A binder for this site on a bacterial DUF3368 domain-containing protein has to cover a patch of leucines, valines and a tyrosine while also accommodating the arginines around it. Nonpolar surface favors burial, whereas those charges need water or a polar partner.

The target sequence: MTSIWDAPPLITCARFRVDGQLVLDLVLGAGTIVIPEEVRQETVDAGLAGGYPDAVAIRERVAAGGVVVRRTSRLAEPLEQVLDAYRLHEGDKAVVRLSLQAPDADAVVTDDRLLFAVLHRCGCRALFLPDLVEAVVAQGAFGAGTGGRILRAIRPRLPAGFVEHSLRRLEGVI

The starting minibinder: DEKREYEIALQLLKLLKEIIERFFSGGSSSDFDDGDFNYTPEQLKKIKKKAKKFEKQLEEYKKSQ

Co-folded model of the target and the binder:
Amino acid sequence: MTSIWDAPPLITCARFRVDGQLVLDLVLGAGTIVIPEEVRQETVDAGLAGGYPDAVAIRERVAAGGVVVRRTSRLAEPLEQVLDAYRLHEGDKAVVRLSLQAPDADAVVTDDRLLFAVLHRCGCRALFLPDLVEAVVAQGAFGAGTGGRILRAIRPRLPAGFVEHSLRRLEGVI
Amino acid sequence: DEKREYEIALQLLKLLKEIIERFFSGGSSSDFDDGDFNYTPEQLKKIKKKAKKFEKQLEEYKKSQ
């Protein structure tokens, strides 16, 4: 599976471990993560300047080829202007551009409800991070038990209630 | 490709109008939670003004096709 990510879910996956493994590495076992250059600058360059260990982890996975960095081009001017009207961050706009310019990606991962809505209206398959964990379990890259432990580990970084439905599904309650 | 991106711009403008209408409808905050999109009232007023101007521009573009 190839997925395009904004910065917050990437940082989240680089901050937590499950059974001694970085969550980012468990996700990379299921496929490739693609990020626009603007997301790399935010997560790696700015994070390293701030001394954050997750920035080091992300940099290493970029160097290894699991996290692929791509540049984007400006969209047609009417679309750029509408995106500007949304007041999205530059990284968020870059995710939209990349999603439209790399239509072969299987999903776009974000925990921002506005960006999610924008991506969905663009015709992109947008997923919140718990939805991605469920998709990875469904593909067989790791079991539902591992998926549930991932969701419990990342819960503090996500909005209240984000993981609960996915956690119930993975644990066999629904 | 440029035609497809124009059509996406129209869809995104429609979504933006929906967000604005829910916020300014005076109806119910329970049906739409502005906090989910992290806009302030001041930002939404600016967005509404820009959306109106841009809608007129897109309508004129469509007529010139």

The structures and affinity changes here all come from computational prediction, with no lab measurement behind them.

Residues numbered up to 65 below are the binder's, and higher numbers are the target's. The binder's first helix lays I8, A9, L12, L15 and L16 across target residues including L79, Y86 and V118, while E18 pairs with R121. A loop carrying D36, F37 and Y39 reaches R113, L114 and Y86, and the third helix meets V82 and R87. Each mutant is built on the incumbent, the best design so far, and compared with it.

The first mutant combines E5R, D36E and I47H, and is expected to reduce affinity. In the first helix, R5 loses glutamate's contact with L75. In the loop, E36 keeps the charge but gives up the salt bridge to R113, while H47 in the third helix shifts from R87 to A85. The lost ion pair is a plausible cost, though the swaps can't be separated.

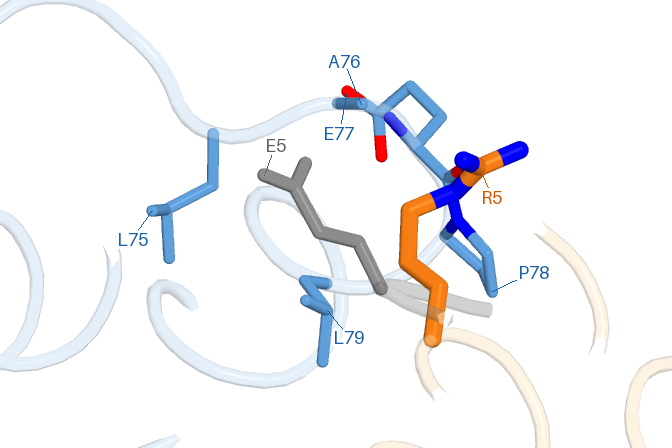
E5R near target L75, A76, E77 and L79, with the old side chain gray, the new one orange and target residues blue. These views use one predicted model apiece and draw its polar contacts as dashes; only those that persist from model to model count as bonds in the text.

L16K with Y39I is also expected to weaken binding. K16 still lies against Y86 and adds a hydrogen bond to the A85 backbone. Isoleucine, however, lacks tyrosine's ring and hydroxyl, and position 39 loses both its packing and its hydrogen bond with Y86. The D36 salt bridge disappears too.

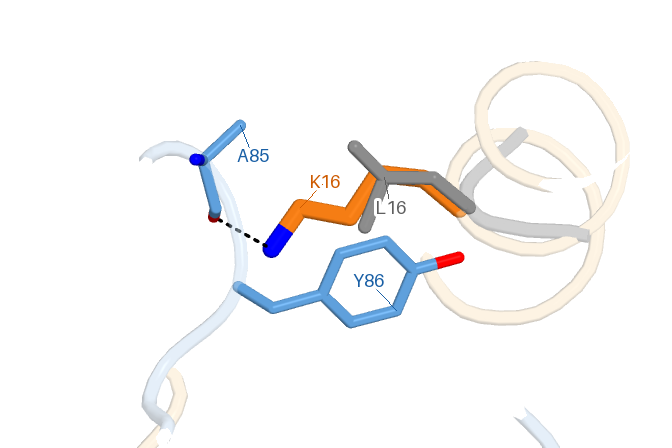
L16K beside target A85 and Y86.

For Q11D plus Y39L, the prediction is reduced affinity. D11 keeps a backbone hydrogen bond to R121 but stops packing against it, and L39 trades Y86 for a contact with R87. Both aliphatic replacements of Y39 lose its hydrogen bond, which suggests the tyrosine is useful, although neither is tested alone.

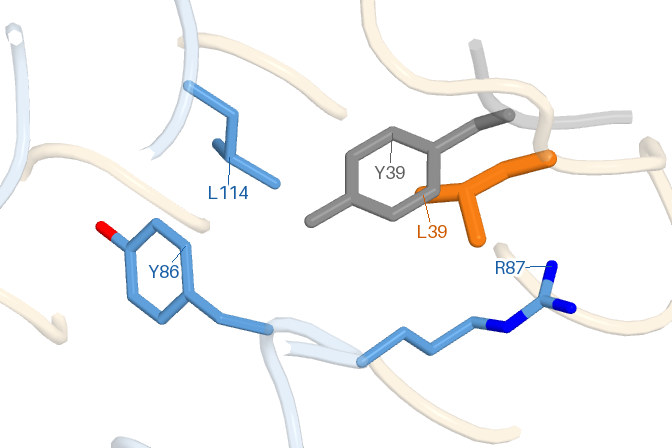
Y39L with target Y86, R87 and L114.

Pairing I47R with Q57H is expected to reduce affinity sharply. Position 57 only grazes Q81 either way. R47 gains a hydrogen bond to the A85 backbone, but puts a positive charge beside R87, and contacts from Q11 and L12 to R121 and from Y39 to Y86 fall away. Charge repulsion may contribute.

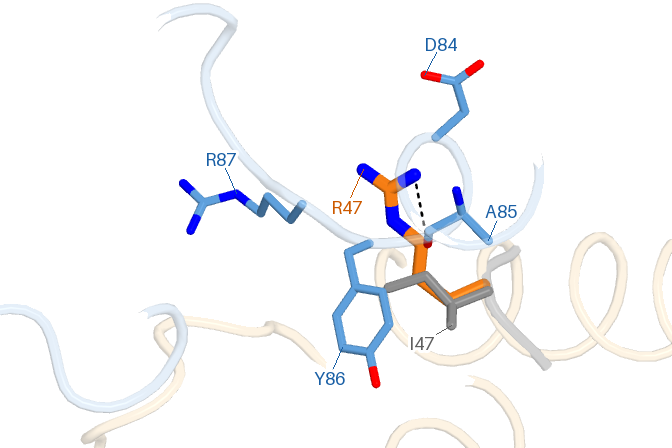
I47R near target D84, A85, Y86 and R87.

L12F, L16I and I47G together bring a large expected loss of affinity, with no reliable bound arrangement to inspect. L12 normally nestles among L83, Y86, V118, R121 and C122, where a rigid ring may not fit. Glycine also removes the side chain facing R87 and tends to destabilize helices.

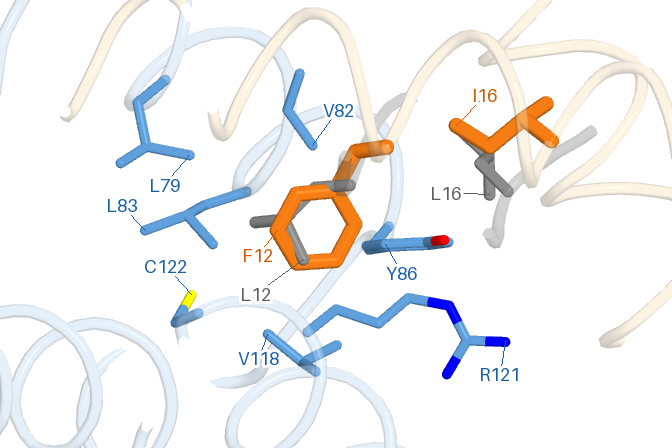
L12F and L16I among target V82, L83, Y86, V118 and R121.

With E5F, K14D and E18Y, expected affinity is about unchanged. F5 covers A76 and L79 but loses the hydrogen bond to the A76 backbone. Y18 abandons the salt bridge to R121, and D14, one helical turn away, forms its own. One acid appears to substitute for the other.

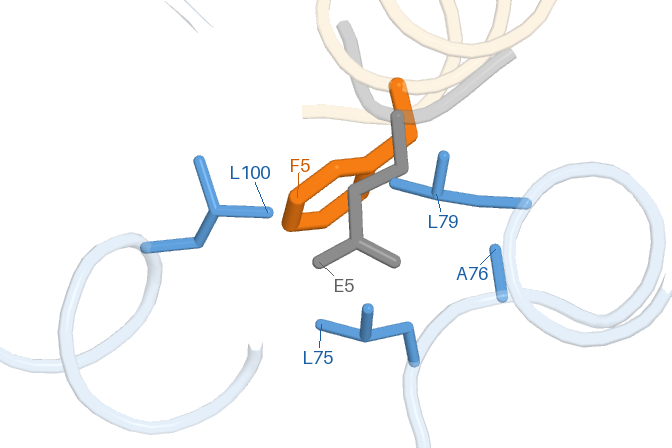
E5F beside target L75, A76, L79 and L100.

N38G with Y61E is expected to enhance affinity, and this mutant becomes the incumbent. Neither the loop position nor the third-helix position holds a steady target contact before or after, so direct contacts don't explain the gain. Elsewhere, L16 picks up A85 and F37 picks up A117, while L15 loses V118. Glycine's flexibility may let the loop settle differently.

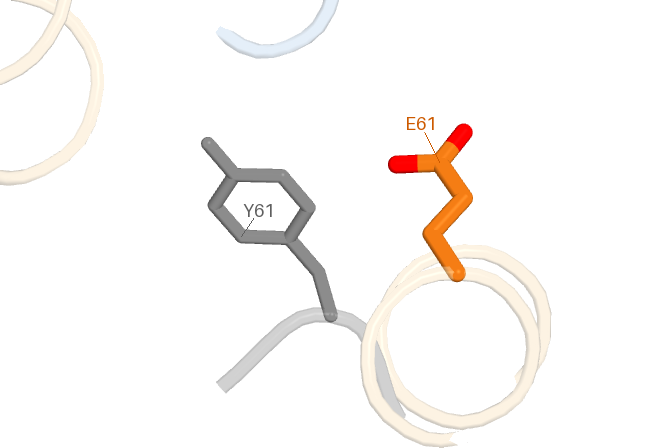
Y61E, with no target residue close enough to be drawn.

The combination of Q11P, D36Q and F37W is expected to lower affinity substantially. W37 reaches the same R113, L114 and A117 as phenylalanine does. Neutral Q36 loses the salt bridge to R113, though, and P11 hardly meets R121. Proline also lacks the amide hydrogen a helix needs, so it could distort the main binding helix.

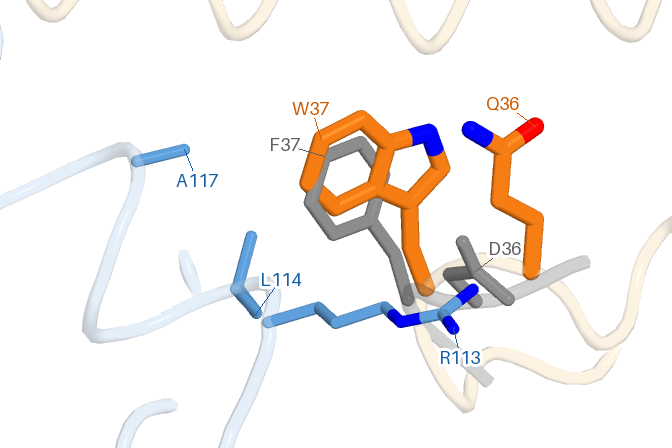
F37W and D36Q near target R113, L114 and A117.

Affinity is expected to fall with L16M, Q43H and I47V. Methionine preserves leucine's contacts with A85 and Y86. In the third helix, H43 and the smaller V47 both lose their packing against R87, and Y39 loses its hydrogen bond to Y86. A looser fit along this edge is a reasonable reading.

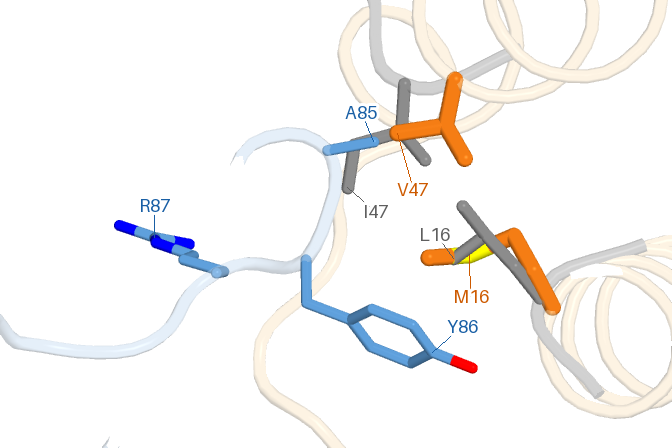
L16M and I47V with target A85, Y86 and R87.

D31E, I47L and F54L are expected to enhance affinity, and all three are carried into the new incumbent. Position 31, in the second helix, stays off the target. L47 packs against A85 instead of R87, and L54 keeps Q81 and V82 while releasing P78. Meanwhile L15 regains V118, the F37 and G38 backbones hydrogen-bond to R87, and Y39 gives up its bond to Y86. The leucines may help the loop reseat, but no single swap can be credited.

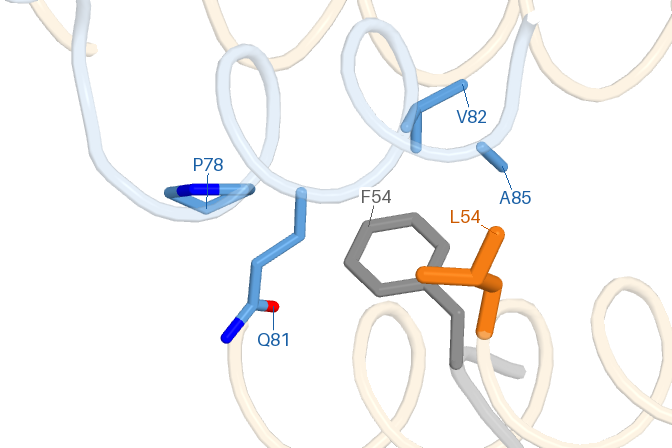
F54L beside target P78, Q81, V82 and A85.

A steep drop in affinity is predicted for A9E, L12I and L16D, and no dependable complex emerges. These first-helix swaps put acids where A9 meets P78 and L79 and where L16 meets Y86, and burying charge is costly. Isoleucine also branches closer to the backbone, altering the shape at central position 12.

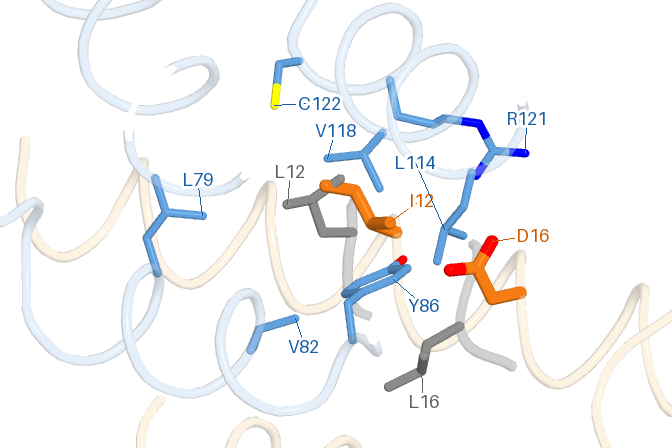
L12I and L16D laid onto the earlier design's pose, near target V82, Y86, V118 and R121.

Q11N, L12Y and L58A are likewise expected to reduce affinity greatly, leaving the binding mode uncertain. Q11 only brushes R121 in the incumbent, so the other swaps look more suspect. Tyrosine brings bulk and a hydroxyl to a largely nonpolar spot, and alanine shortens the third-helix side chain covering P78 and V82.

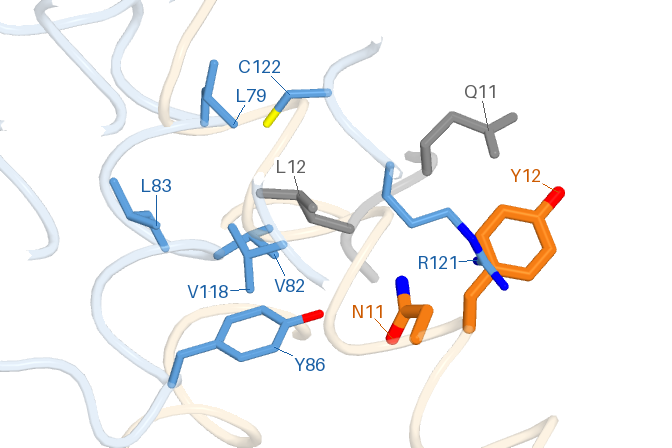
L12Y and Q11N laid onto the earlier design's pose, near target L83, Y86, V118 and R121.

Little change in affinity is expected from E5S, L10Q and L16I. S5 scarcely reaches A76 and L79, position 10 remains out of contact, and I16 still packs against Y86, though without the backbone hydrogen bond. Since L16I is tolerated here, suspicion for the earlier L12F, L16I and I47G result shifts toward its partners.

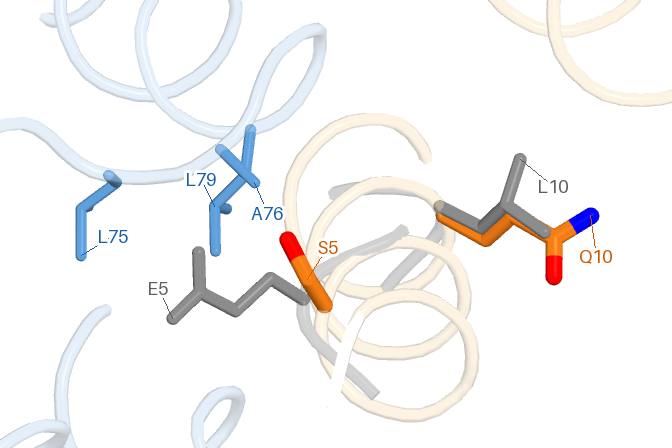
E5S and L10Q, shown with target L75, A76 and L79.

E5F, L13F and K14Q leave predicted affinity roughly level. F5 again covers A76 and L79, while positions 13 and 14 merely skim V82 and R121, before and after. Extra aromatic surface at these margins of the first helix brings no evident benefit.

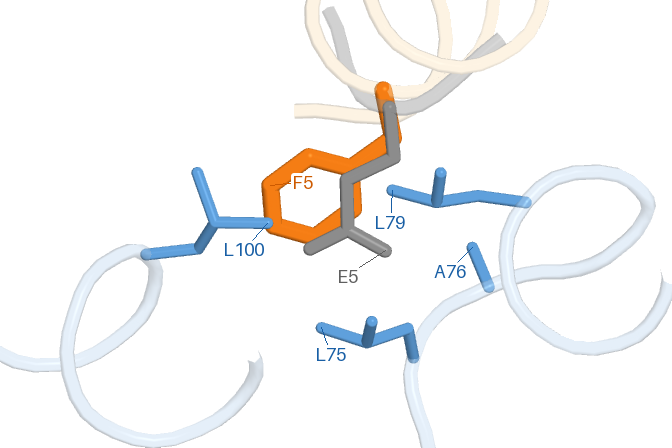
E5F with target L75, A76, L79 and L100.

I8V, L15V and L16T are expected to cut affinity heavily, and the model finds no convincing placement. In the incumbent, I8 reaches L79, L100 and C122, L15 spans Y86, A117, V118 and R121, and L16 rests on Y86. All three replacements are shorter and beta-branched, so they probably fill less space and support the helix less well.

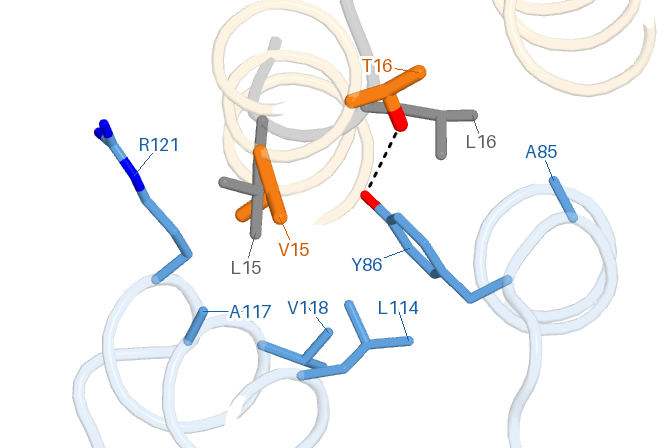
L15V and L16T laid onto the earlier design's pose, near target Y86, A117, V118 and R121.

F37L with L58I is expected to reduce affinity. L37 keeps L114 and gains Y86, but loses R113, A117 and the backbone bond to R87, and neighboring Y39 loses its hold on R87 and L114. I58 retains P78 but not V82. The ring at 37 may help position the whole loop.

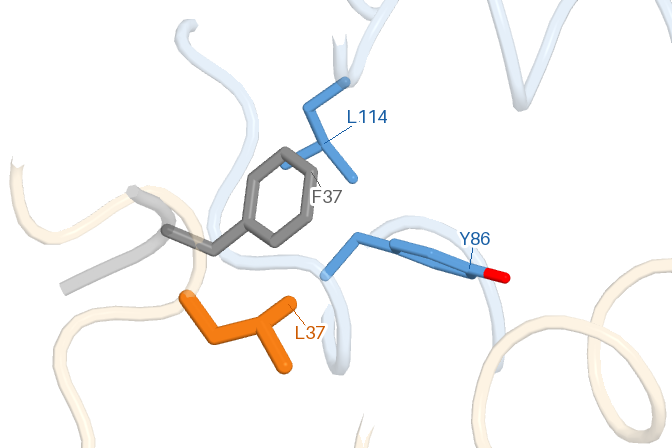
F37L near target Y86 and L114, with the old binder laid onto the new pose.

For E5D and A9P, the expected loss of affinity is large, and no trustworthy pose results. Position 5 has already tolerated serine and phenylalanine, so proline is the likelier cause. It could disrupt the helix just where alanine fits against P78 and L79.

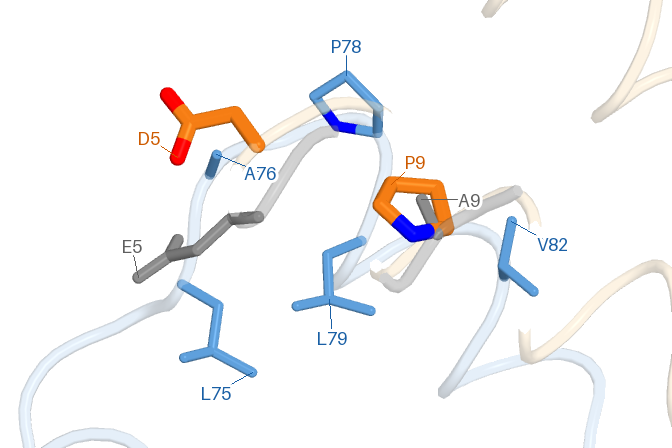
A9P and E5D laid onto the earlier design's pose, near target A76, P78 and L79.

E5S, L44A and Q57L should make little difference to predicted affinity. S5 again largely withdraws from the target, and position 44 has no steady contact either way. L57 adds packing against P78 and Q81, while Y6 and A9 lose P78, so gains and losses may cancel.

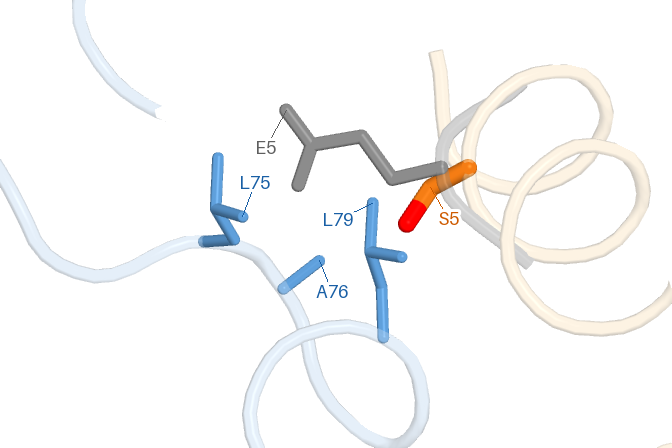
E5S beside target L75, A76 and L79.

The best design overall carries D31E, N38G, I47L, F54L and Y61E. It has a confidently modelled interface and is expected to bind far better than the start.

Its sequence: DEKREYEIALQLLKLLKEIIERFFSGGSSSEFDDGDFGYTPEQLKKLKKKAKKLEKQLEEEKKSQ

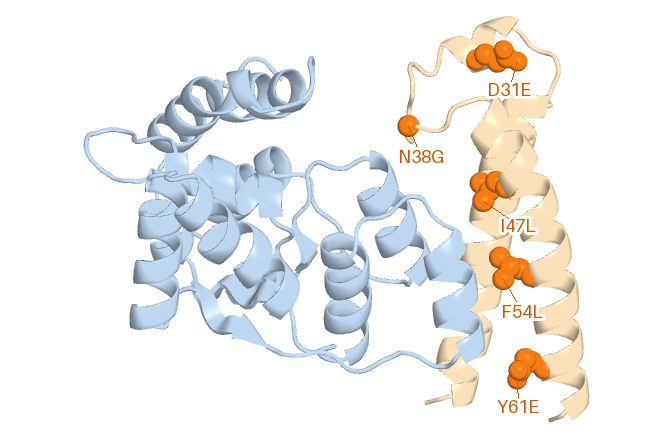
The final complex, with the target pale blue, the binder pale orange and side chains that differ from the start as orange spheres.

Because every mutant bundles swaps, preferences at single positions are inferences. The predictions favor an intact first helix with nonpolar I8, small A9, leucines at 12 and 15, and a hydrophobic residue at 16, covering the target's L79, Y86, V118 and C122. They favor an acid near R121, supplied here by E18, while position 5 is forgiving. In the loop, they favor F37 against R113, L114 and A117, with G38 and Y39 hydrogen-bonding to R87. In the third helix, leucines at 47, 54 and 58 suit A85, V82 and P78. They argue against prolines in the first helix, charged or shortened side chains on its buried face, aromatic rings at 12, aliphatic replacements for F37 or Y39, and a positive charge at 47 beside the target's R87.